The binder covered a mostly helical surface of an ABM domain-containing protein from Nocardia, where hydrophobic side chains lay among charged and polar ones. It was an antibody Fv, with residues numbered sequentially along each of its VH and VL chains. All structures and binding outcomes described here came from computational prediction, and none was measured.

Target sequence: MSTLTLNVRFAAKPGREAELREVLQEMIEPTLAEHGCLGYELYLHPTDPSRVVLLEEWVDADALAAHFETPHLKQCAAALDDILVEPFQLRRFTEI

Starting binder: VH: QVQLQESGPGLVKPSQTLSLTCTVSGYSDPSLFAVNWIRQHPGKGLEWIGYIISERNTNYNPSLKSRVTISRDTSKNQFSLKLSSVTAADTAVYYCARLFIIEEYWGQGTLVTVSS VL: DVVMTQSPLSLPVTLGQPASISCRSSQSLLMSRGYNFLEWFQQRPGQSPRLLIYGASKLKSGVPDRFSGSGSGTDFTLKISRVEAEDVGVYYCYQDLQLPYTFGQGTKLEIK

Predicted structure:
């Protein structure tokens, strides 16, 4: 089994930038408590407040799949449907 | 264009094992794809049977837990439902479904009749 | 188990008139950000169920805006402002907060 690294990009609608950051910040503590979460870090664009990136690390695909069934992720996904200008972009990387 | 398709025998004898397959197509990363099994008795409502997230992560309705097994073969994008020791009470339309907030897909359903 | 109780179970409606369906859960479906883990599904005769409303009140893309959902916590309502012939079918509320996930009994909507 190999670890998974995710880069997830988010773009807020005009006027929803602070809300996007708040919603994603609230994900950090409960996600780090999940079995198999190795890292979950939020990064802000230095000059464009609408753009936010999550860098995630998971022990394997099973841990990531379980993350998608948690109530905290489901609640976040529903909130993002109203906040994002477009669907978030998730890129998965595996070790060579 | 995600599609789910149930398949399996439409007639099962009492005391035997009901066995169904759900084939998923059109999804780019099926490894993140949790699948639910749901059934509907004739003229009655829907009953959640269980789901599978991964080979090691399943959850079953306690009413069926002693008789049900859900498994997956990610190499074939296939999920299976096995329900042992069936009786006439297990006659129903069986659905597989992806149910994740707005991302919602159902198979067409397959009728399984339990009869001697 | 979270018990989902729908009322009425049978709902005959005149075309063009409003319809209202109630769903009550035995436990709160509300989470910290005000999200309710309550969905409404429609099942037309001979078809698979389809999602109408998620989060108690959010209309799924492609669903006519004559459908609306309201409520929070344990009491929820689905409304159709003007019933059309294509609305005939069975309506289910569904919760996916606590395992096992559960449906209401269904409400059969018919044109009288």
């Amino acid at each position: 089994m190999s670890t998974l690294t995710l880069n997830v990009r988010f773009a807020a609608k005009p006027g929803r930038e602070a809300e996007l950051r708040e919603v994603l910040q609230e994900m950090i503590e409960p996600t780090l408590a999940e079995h198999g979460c190795l890292g979950y870090e939020l990064y802000l664009h230095p000059t464009d407040p609408s753009r936010v990136v999550l860098l995630e690390e998971w022990v394997d695909a099973d841990a990531l799949a379980a993350h998608f069934e948690t109530p905290h992720l489901k609640q976040c996904a529903a909130a993002l449907d109203d906040i994002l200008v477009e669907p978030f972009q998730l890129r998965r990387f595996t070790e060579i | 264009q995600v599609q789910l398709q149930e398949s399996g025998p439409g007639l099962v004898k009492p005391s035997q094992t009901l066995s169904l397959t759900c084939t998923v197509s059109g999804y780019s990363d099926p490894s993140l794809f949790a699948v639910n099994w749901i059934r509907q008795h004739p003229g009655k409502g829907l009953e959640w049977i269980g789901y599978i997230i991964s080979e090691r992560n399943t959850n079953y309705n306690p009413s069926l837990k002693s008789r049900v097994t859900i498994s997956r073969d990610t190499s074939k994008n296939q999920f299976s439902l096995k329900l042992s020791s069936v009786t006439a009470a297990d006659t129903a339309v069986y659905y597989c479904a992806r149910l994740f907030i707005i991302e919602e897909y159902w198979g067409q359903g397959t009728l399984v009749t339990v009869s001697s | 188990d979270v018990v989902m109780t729908q009322s009425p179970l049978s709902l005959p409606v005149t075309l063009g008139q409003p319809a209202s369906i109630s769903c009550r859960s035995s436990q709160s479906l509300l989470m910290s950000r005000g999200y309710n883990f309550l969905e409404w599904f429609q099942q037309r005769p001979g078809q698979s169920p389809r999602l109408l409303i998620y989060g108690a009140s959010k209309l799924k893309s492609g669903v006519p805006d004559r459908f609306s959902g309201s409520g929070s916590g344990t009491d929820f309502t689905l409304k159709i402002s003007r019933v059309e012939a294509e609305d005939v079918g069975v309506y289910y509320c569904y919760q996916d907060l606590q395992l096992p996930y559960t449906f209401g009994q269904g409400t059969k909507l018919e044109i009288k």

Binder residues are marked VH or VL, and unmarked residues belong to the target. Each trial was compared with the parent sequence, the best design up to that point.

## Trial 1: VH 101 and VL 101

VH isoleucine 101 to leucine was paired with VL tyrosine 101 to arginine. The isoleucine had rested against Lys74 and Ala78, and the tyrosine had hydrogen-bonded to Lys74. The design ranked higher and became the parent sequence. The leucine added Ala77 to its contacts, while the arginine sat near the like charge of Lys74. Better hydrophobic packing may have outweighed that repulsion.

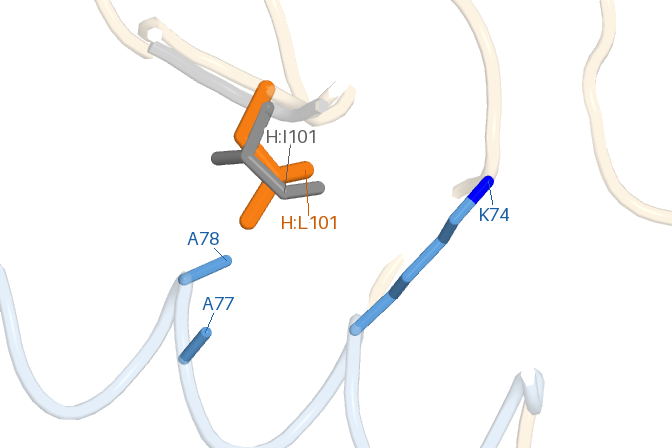
VH isoleucine 101 to leucine beside target Lys74, Ala77 and Ala78, with the old side chain gray, the new one orange and target residues blue. In every panel, a dashed line is a polar contact in that particular model; the text counts only contacts that most of the models share.

## Trial 2: VH 99 and 102

The substitutions were VH leucine 99 to serine and VH isoleucine 102 to threonine, at positions that had only grazed Lys74 and Asp81, respectively. This pair ranked better and was carried forward. The serine made little contact, but the threonine met Ala77 and Ala78 and hydrogen-bonded to Asp81. VH Leu101 now also reached Phe68, Leu73 and Phe88, suggesting that the smaller neighbours let CDR-H3 settle more closely against the target.

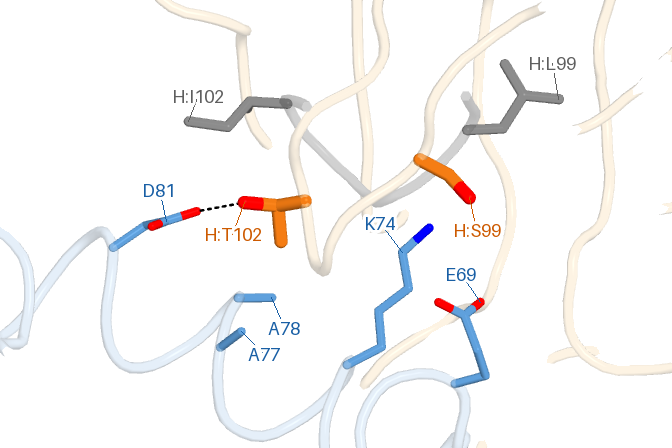
VH leucine 99 to serine and VH isoleucine 102 to threonine, with target Glu69, Lys74, Ala77, Ala78 and Asp81.

## Trial 3: VH 56 and VL 33

VH arginine 56 to lysine altered a marginal contact with Asp62. VL arginine 33 to alanine replaced a residue that lay against Gln75 and formed a salt bridge with Glu26. The design ranked about level with the parent sequence, which was retained. The lysine made no stable contact and the alanine touched only Gln75, so the Glu26 bridge appeared dispensable.

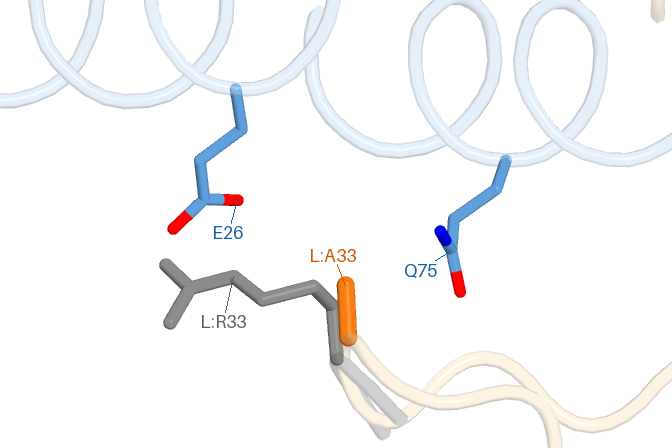
VL arginine 33 to alanine, with target Glu26 and Gln75.

## Trial 4: VH 31 and VL 96

VH serine 31 to tyrosine and VL aspartate 96 to asparagine replaced a hydrogen-bond partner of Arg92 and a salt-bridge partner of Lys74. The ranking was essentially unchanged, and neither was kept. The tyrosine leaned on Arg92, the asparagine lost contact, and VL Glu39 also lost its bridge to Lys74. Either these polar interactions contributed little or the new packing compensated for them.

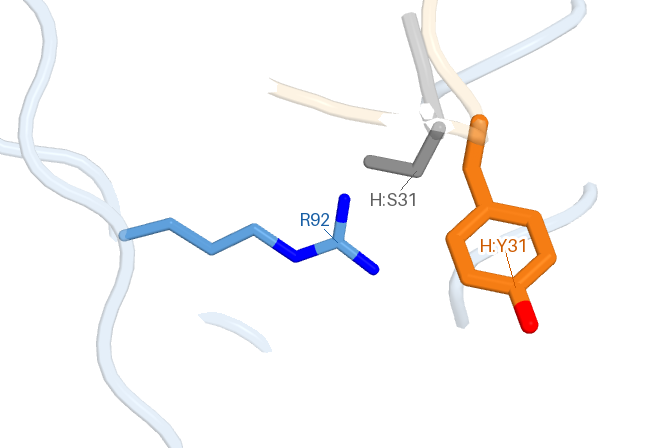
VH serine 31 to tyrosine next to target Arg92.

## Trial 5: VH 54 and VL 58

VH serine 54 to lysine came with VL lysine 58 to aspartate. The serine had hydrogen-bonded to Asp62, while the original lysine had touched Ala78 and paired with Asp82. The result scored far below the parent sequence. The new lysine lay along Ala61, Asp62 and Ala65 without a hydrogen bond, and the aspartate disengaged. Charge repulsion was a plausible cause, since VH Glu55 now approached Asp62 and Asp82 had lost its positive partner.

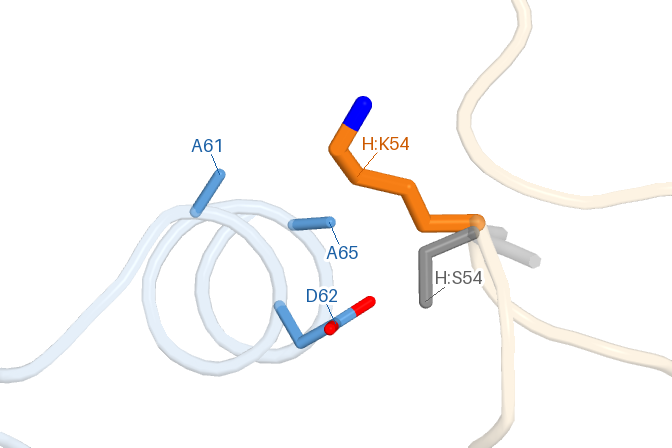
VH serine 54 to lysine, with target Ala61, Asp62 and Ala65.

## Trial 6: VL 96 and 97

In CDR-L3, VL aspartate 96 to tryptophan and VL leucine 97 to glutamate changed residues that contacted Lys74 and Pro71, respectively. The design ranked far worse. The tryptophan lay against Lys74, which lost both salt bridges, and the glutamate made no lasting contact. Because trial 4 had tolerated losing those bridges, the ring's bulk or the added charge near Pro71 seemed the likelier cause.

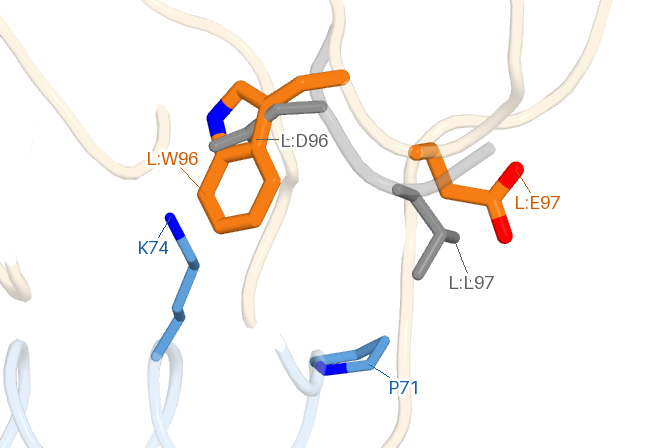
VL aspartate 96 to tryptophan and VL leucine 97 to glutamate, with target Pro71 and Lys74.

## Trial 7: VH 99 and VL 54

VH serine 99 to tyrosine enlarged a residue that just brushed Glu69. VL tyrosine 54 to aspartate replaced a framework residue that covered Ala78 and hydrogen-bonded to Asp81. The pair ranked lower. The new tyrosine gained nothing, the aspartate lost both contacts, and VH Thr102 also released Ala78 and Asp81. A carboxylate probably suited this acidic end of the helix poorly.

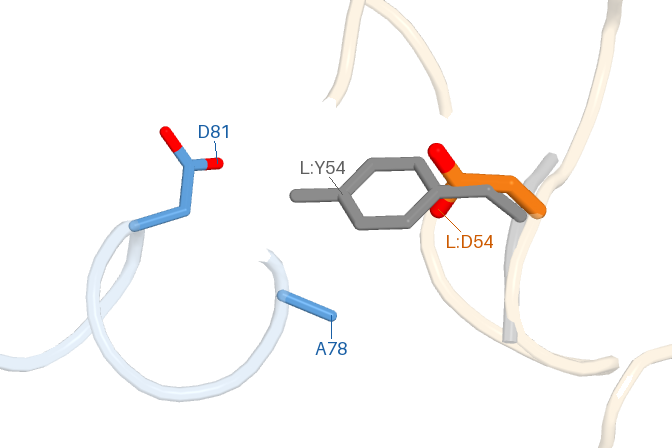
VL tyrosine 54 to aspartate, with target Ala78 and Asp81.

## Trial 8: VL 35 and 58

VL tyrosine 35 to serine was combined with VL lysine 58 to asparagine. Both original residues had touched Ala78, with the tyrosine also meeting Gln75 and the lysine pairing with Asp82. The variant scored far below the parent sequence. Its predicted placement was too uncertain to assign contacts, although shortening both side chains may have left Ala78 poorly covered.

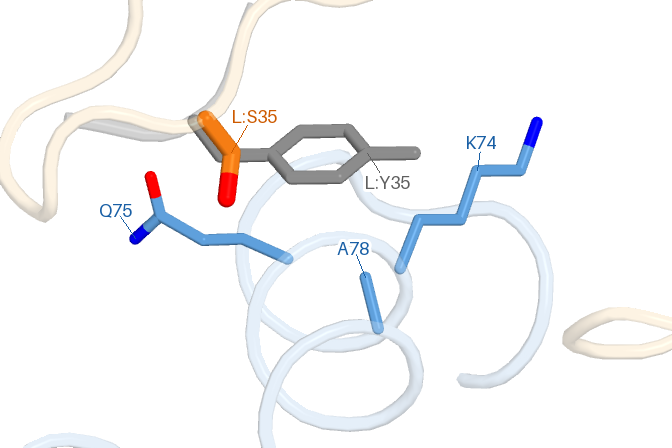
VL tyrosine 35 to serine, with target Lys74, Gln75 and Ala78.

## Trial 9: VL 96 and 101

This trial joined VL aspartate 96 to tyrosine, at a salt bridge with Lys74, and VL arginine 101 to aspartate, at a position without stable contact. It ranked far lower. The tyrosine rested on Lys74, the new aspartate found no partner, and VH Leu101 and VH Thr102 both left Ala77. As in trial 6, a large ring at VL 96 may have disturbed the fit.

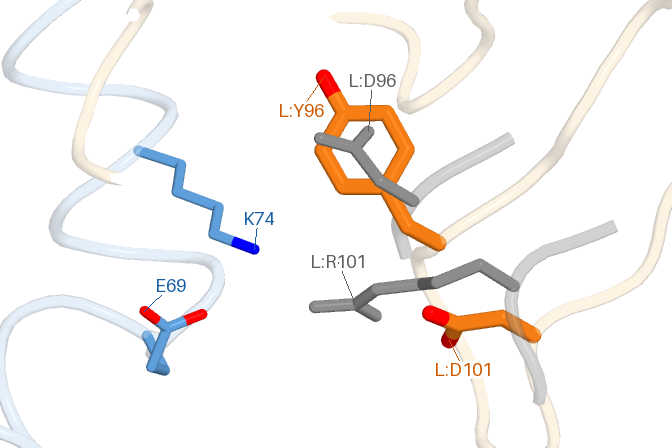
VL aspartate 96 to tyrosine and VL arginine 101 to aspartate, with target Glu69 and Lys74.

## Trial 10: VH 102 and VL 101

VH threonine 102 to arginine replaced the residue contacting Ala77, Ala78 and Asp81, while VL arginine 101 to histidine changed one with no consistent partner. A much lower ranking followed. The new arginine only skimmed Ala78 and Asp81, and the histidine stayed unengaged. Despite its complementary charge, arginine was probably too long for the space threonine had filled.

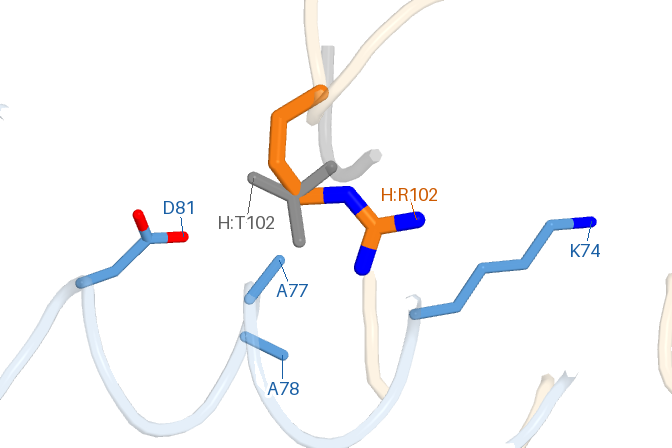
VH threonine 102 to arginine, with target Lys74, Ala77, Ala78 and Asp81.

## Trial 11: VH 32 and VL 37

VH leucine 32 to glutamine accompanied VL phenylalanine 37 to histidine. The leucine had sat against Leu64, Phe68 and Leu90, and the phenylalanine against Pro71 and Lys74. The design ranked worse. The glutamine lost its contacts and the histidine kept only Pro71. A new salt bridge from VL Arg101 to Glu69 apparently could not offset the lost nonpolar packing.

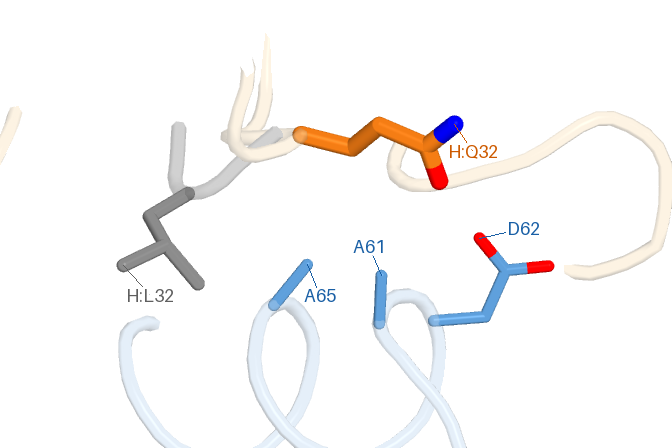
VH leucine 32 to glutamine, with the old binder overlaid on the new pose near target Ala61, Asp62 and Ala65.

## Trial 12: VL 33 and 39

VL arginine 33 to tyrosine and VL glutamate 39 to arginine replaced salt-bridge partners of Glu26 and Lys74, respectively. The combination scored below the parent sequence. The tyrosine lay against Glu26 and Gln75, the new arginine made no stable contact, and VL Asp96 lost its bridge to Lys74. Extra positive charge near that lysine may have contributed.

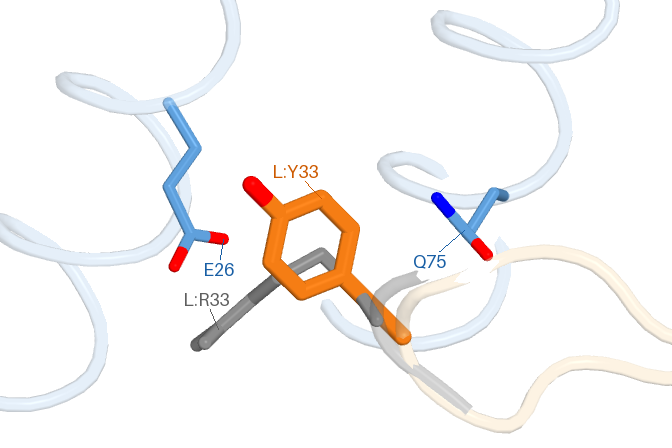
VL arginine 33 to tyrosine, with target Glu26 and Gln75.

## Trial 13: VH 101 and VL 39

VH leucine 101 to proline was tested with VL glutamate 39 to phenylalanine. The leucine had contacted Phe68, Leu73, Ala77 and Phe88, and the glutamate had paired with Lys74. This design ranked lower. The proline touched only Lys74, and the new phenylalanine had no steady partner. Short and rigid, proline probably could not reach into the hydrophobic patch.

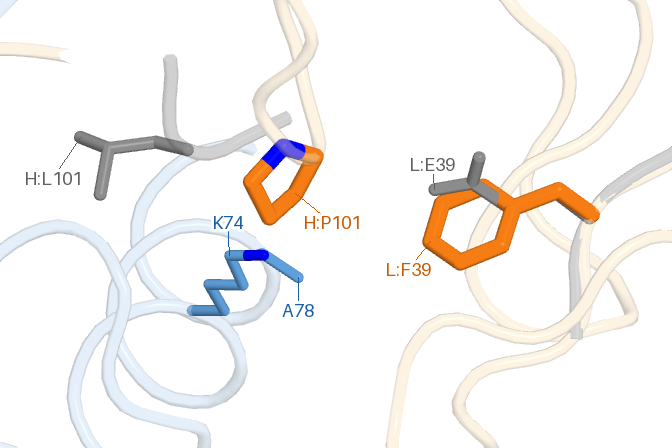
VH leucine 101 to proline and VL glutamate 39 to phenylalanine, with the old binder overlaid on the new pose near target Lys74 and Ala78.

## Trial 14: VH 100 and VL 31

VH phenylalanine 100 to tyrosine changed a contact with Phe68, and VL methionine 31 to phenylalanine changed one with Pro71, His72 and Gln75. The design scored above the parent sequence and replaced it. Both new residues kept the same partners. VL Ser32 and the VL Tyr35 backbone gained hydrogen bonds to Gln75, although VL Glu39 lost its bridge to Lys74. CDR-L1 may have seated better, but neither substitution was tested alone.

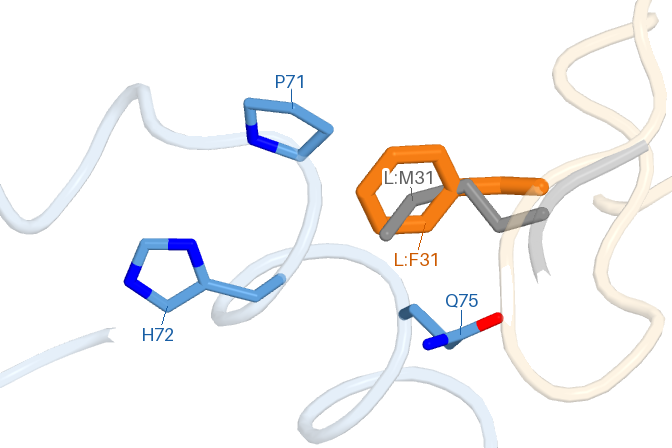
VL methionine 31 to phenylalanine, with target Pro71, His72 and Gln75.

## Trial 15: VH 34 and VL 31

VH alanine 34 to asparagine, beside Glu69, was paired with VL phenylalanine 31 to glutamate, over Pro71, His72 and Gln75. The pair ranked far worse. The asparagine hydrogen-bonded to Glu69, but the glutamate retained only Pro71, and VH Leu101 lost Phe68 and Phe88. The lost packing probably outweighed the added bond.

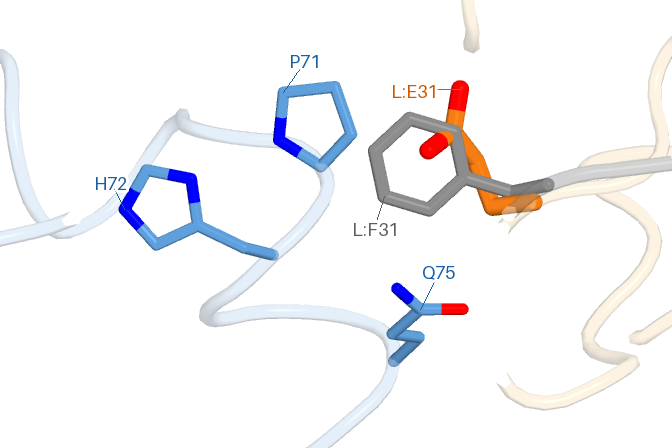
VL phenylalanine 31 to glutamate, with target Pro71, His72 and Gln75.

## Trial 16: VL 33 and 37

VL arginine 33 to tyrosine recurred, now with VL phenylalanine 37 to methionine. The arginine had engaged Glu26 and Gln75, and the phenylalanine Pro71 and Lys74. The variant ranked lower. Both replacements touched the same residues, but the Glu26 salt bridge and two backbone hydrogen bonds to Gln75 disappeared. Since alanine had been tolerated at VL 33, a poorer loop fit seemed more likely to matter than the lost charge.

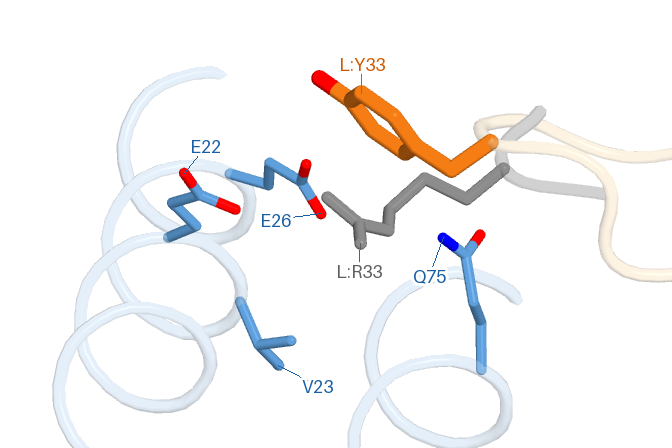
VL arginine 33 to tyrosine, with target Glu22, Val23, Glu26 and Gln75.

## Trial 17: VH 32 and VL 34

VH leucine 32 to phenylalanine enlarged a residue lying against Leu64 and Phe68, and VL glycine 34 to alanine altered one at the margin of Gln75. The design scored below the parent sequence. The phenylalanine added Ala65 and the alanine remained peripheral, while VL Arg33 lost Gln75 and VH Ala34 lost Glu69. The added bulk at either position may have displaced its loop.

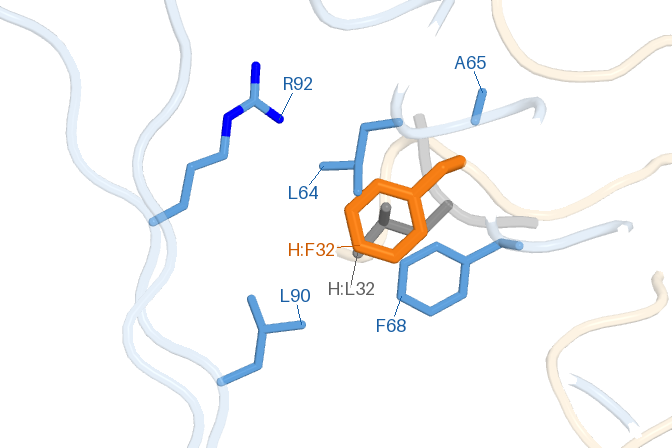
VH leucine 32 to phenylalanine, with target Leu64, Ala65, Phe68, Leu90 and Arg92.

## The final design and the target's preferences

The design from trial 14 was the best overall. It ranked far higher than the starting binder, and its interface was predicted with confidence. It carried VH Ser99, Tyr100, Leu101 and Thr102 together with VL Phe31 and Arg101.

Final binder: VH: QVQLQESGPGLVKPSQTLSLTCTVSGYSDPSLFAVNWIRQHPGKGLEWIGYIISERNTNYNPSLKSRVTISRDTSKNQFSLKLSSVTAADTAVYYCARSYLTEEYWGQGTLVTVSS VL: DVVMTQSPLSLPVTLGQPASISCRSSQSLLFSRGYNFLEWFQQRPGQSPRLLIYGASKLKSGVPDRFSGSGSGTDFTLKISRVEAEDVGVYYCYQDLQLPRTFGQGTKLEIK

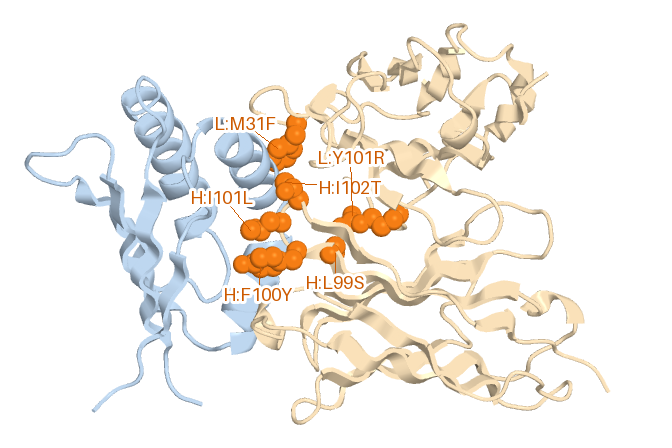
The final complex, with the target pale blue, the binder pale orange and side chains that differ from the start shown as orange spheres.

Because substitutions came in pairs, preferences at single positions remained inferences. The predictions favored hydrophobic cover around Phe68, supplied by leucine at VH 101 and VH 32 and an aromatic ring at VH 100. Along the same target helix, they favored phenylalanines at VL 31 and VL 37 over Pro71, with CDR-L1 hydrogen bonds to Gln75. Near Ala78, Asp81 and Asp82, they favored a small hydroxyl-bearing residue at VH 102, tyrosines at VL 35 and VL 54, and lysine at VL 58.

The salt bridges to Glu26 and Lys74 appeared less important than this packing. The predictions disfavored designs with acidic residues facing Asp81 and Asp82, polar replacements for the hydrophobic contacts, proline at VH 101, or bulky side chains at VL 96 and VH 102.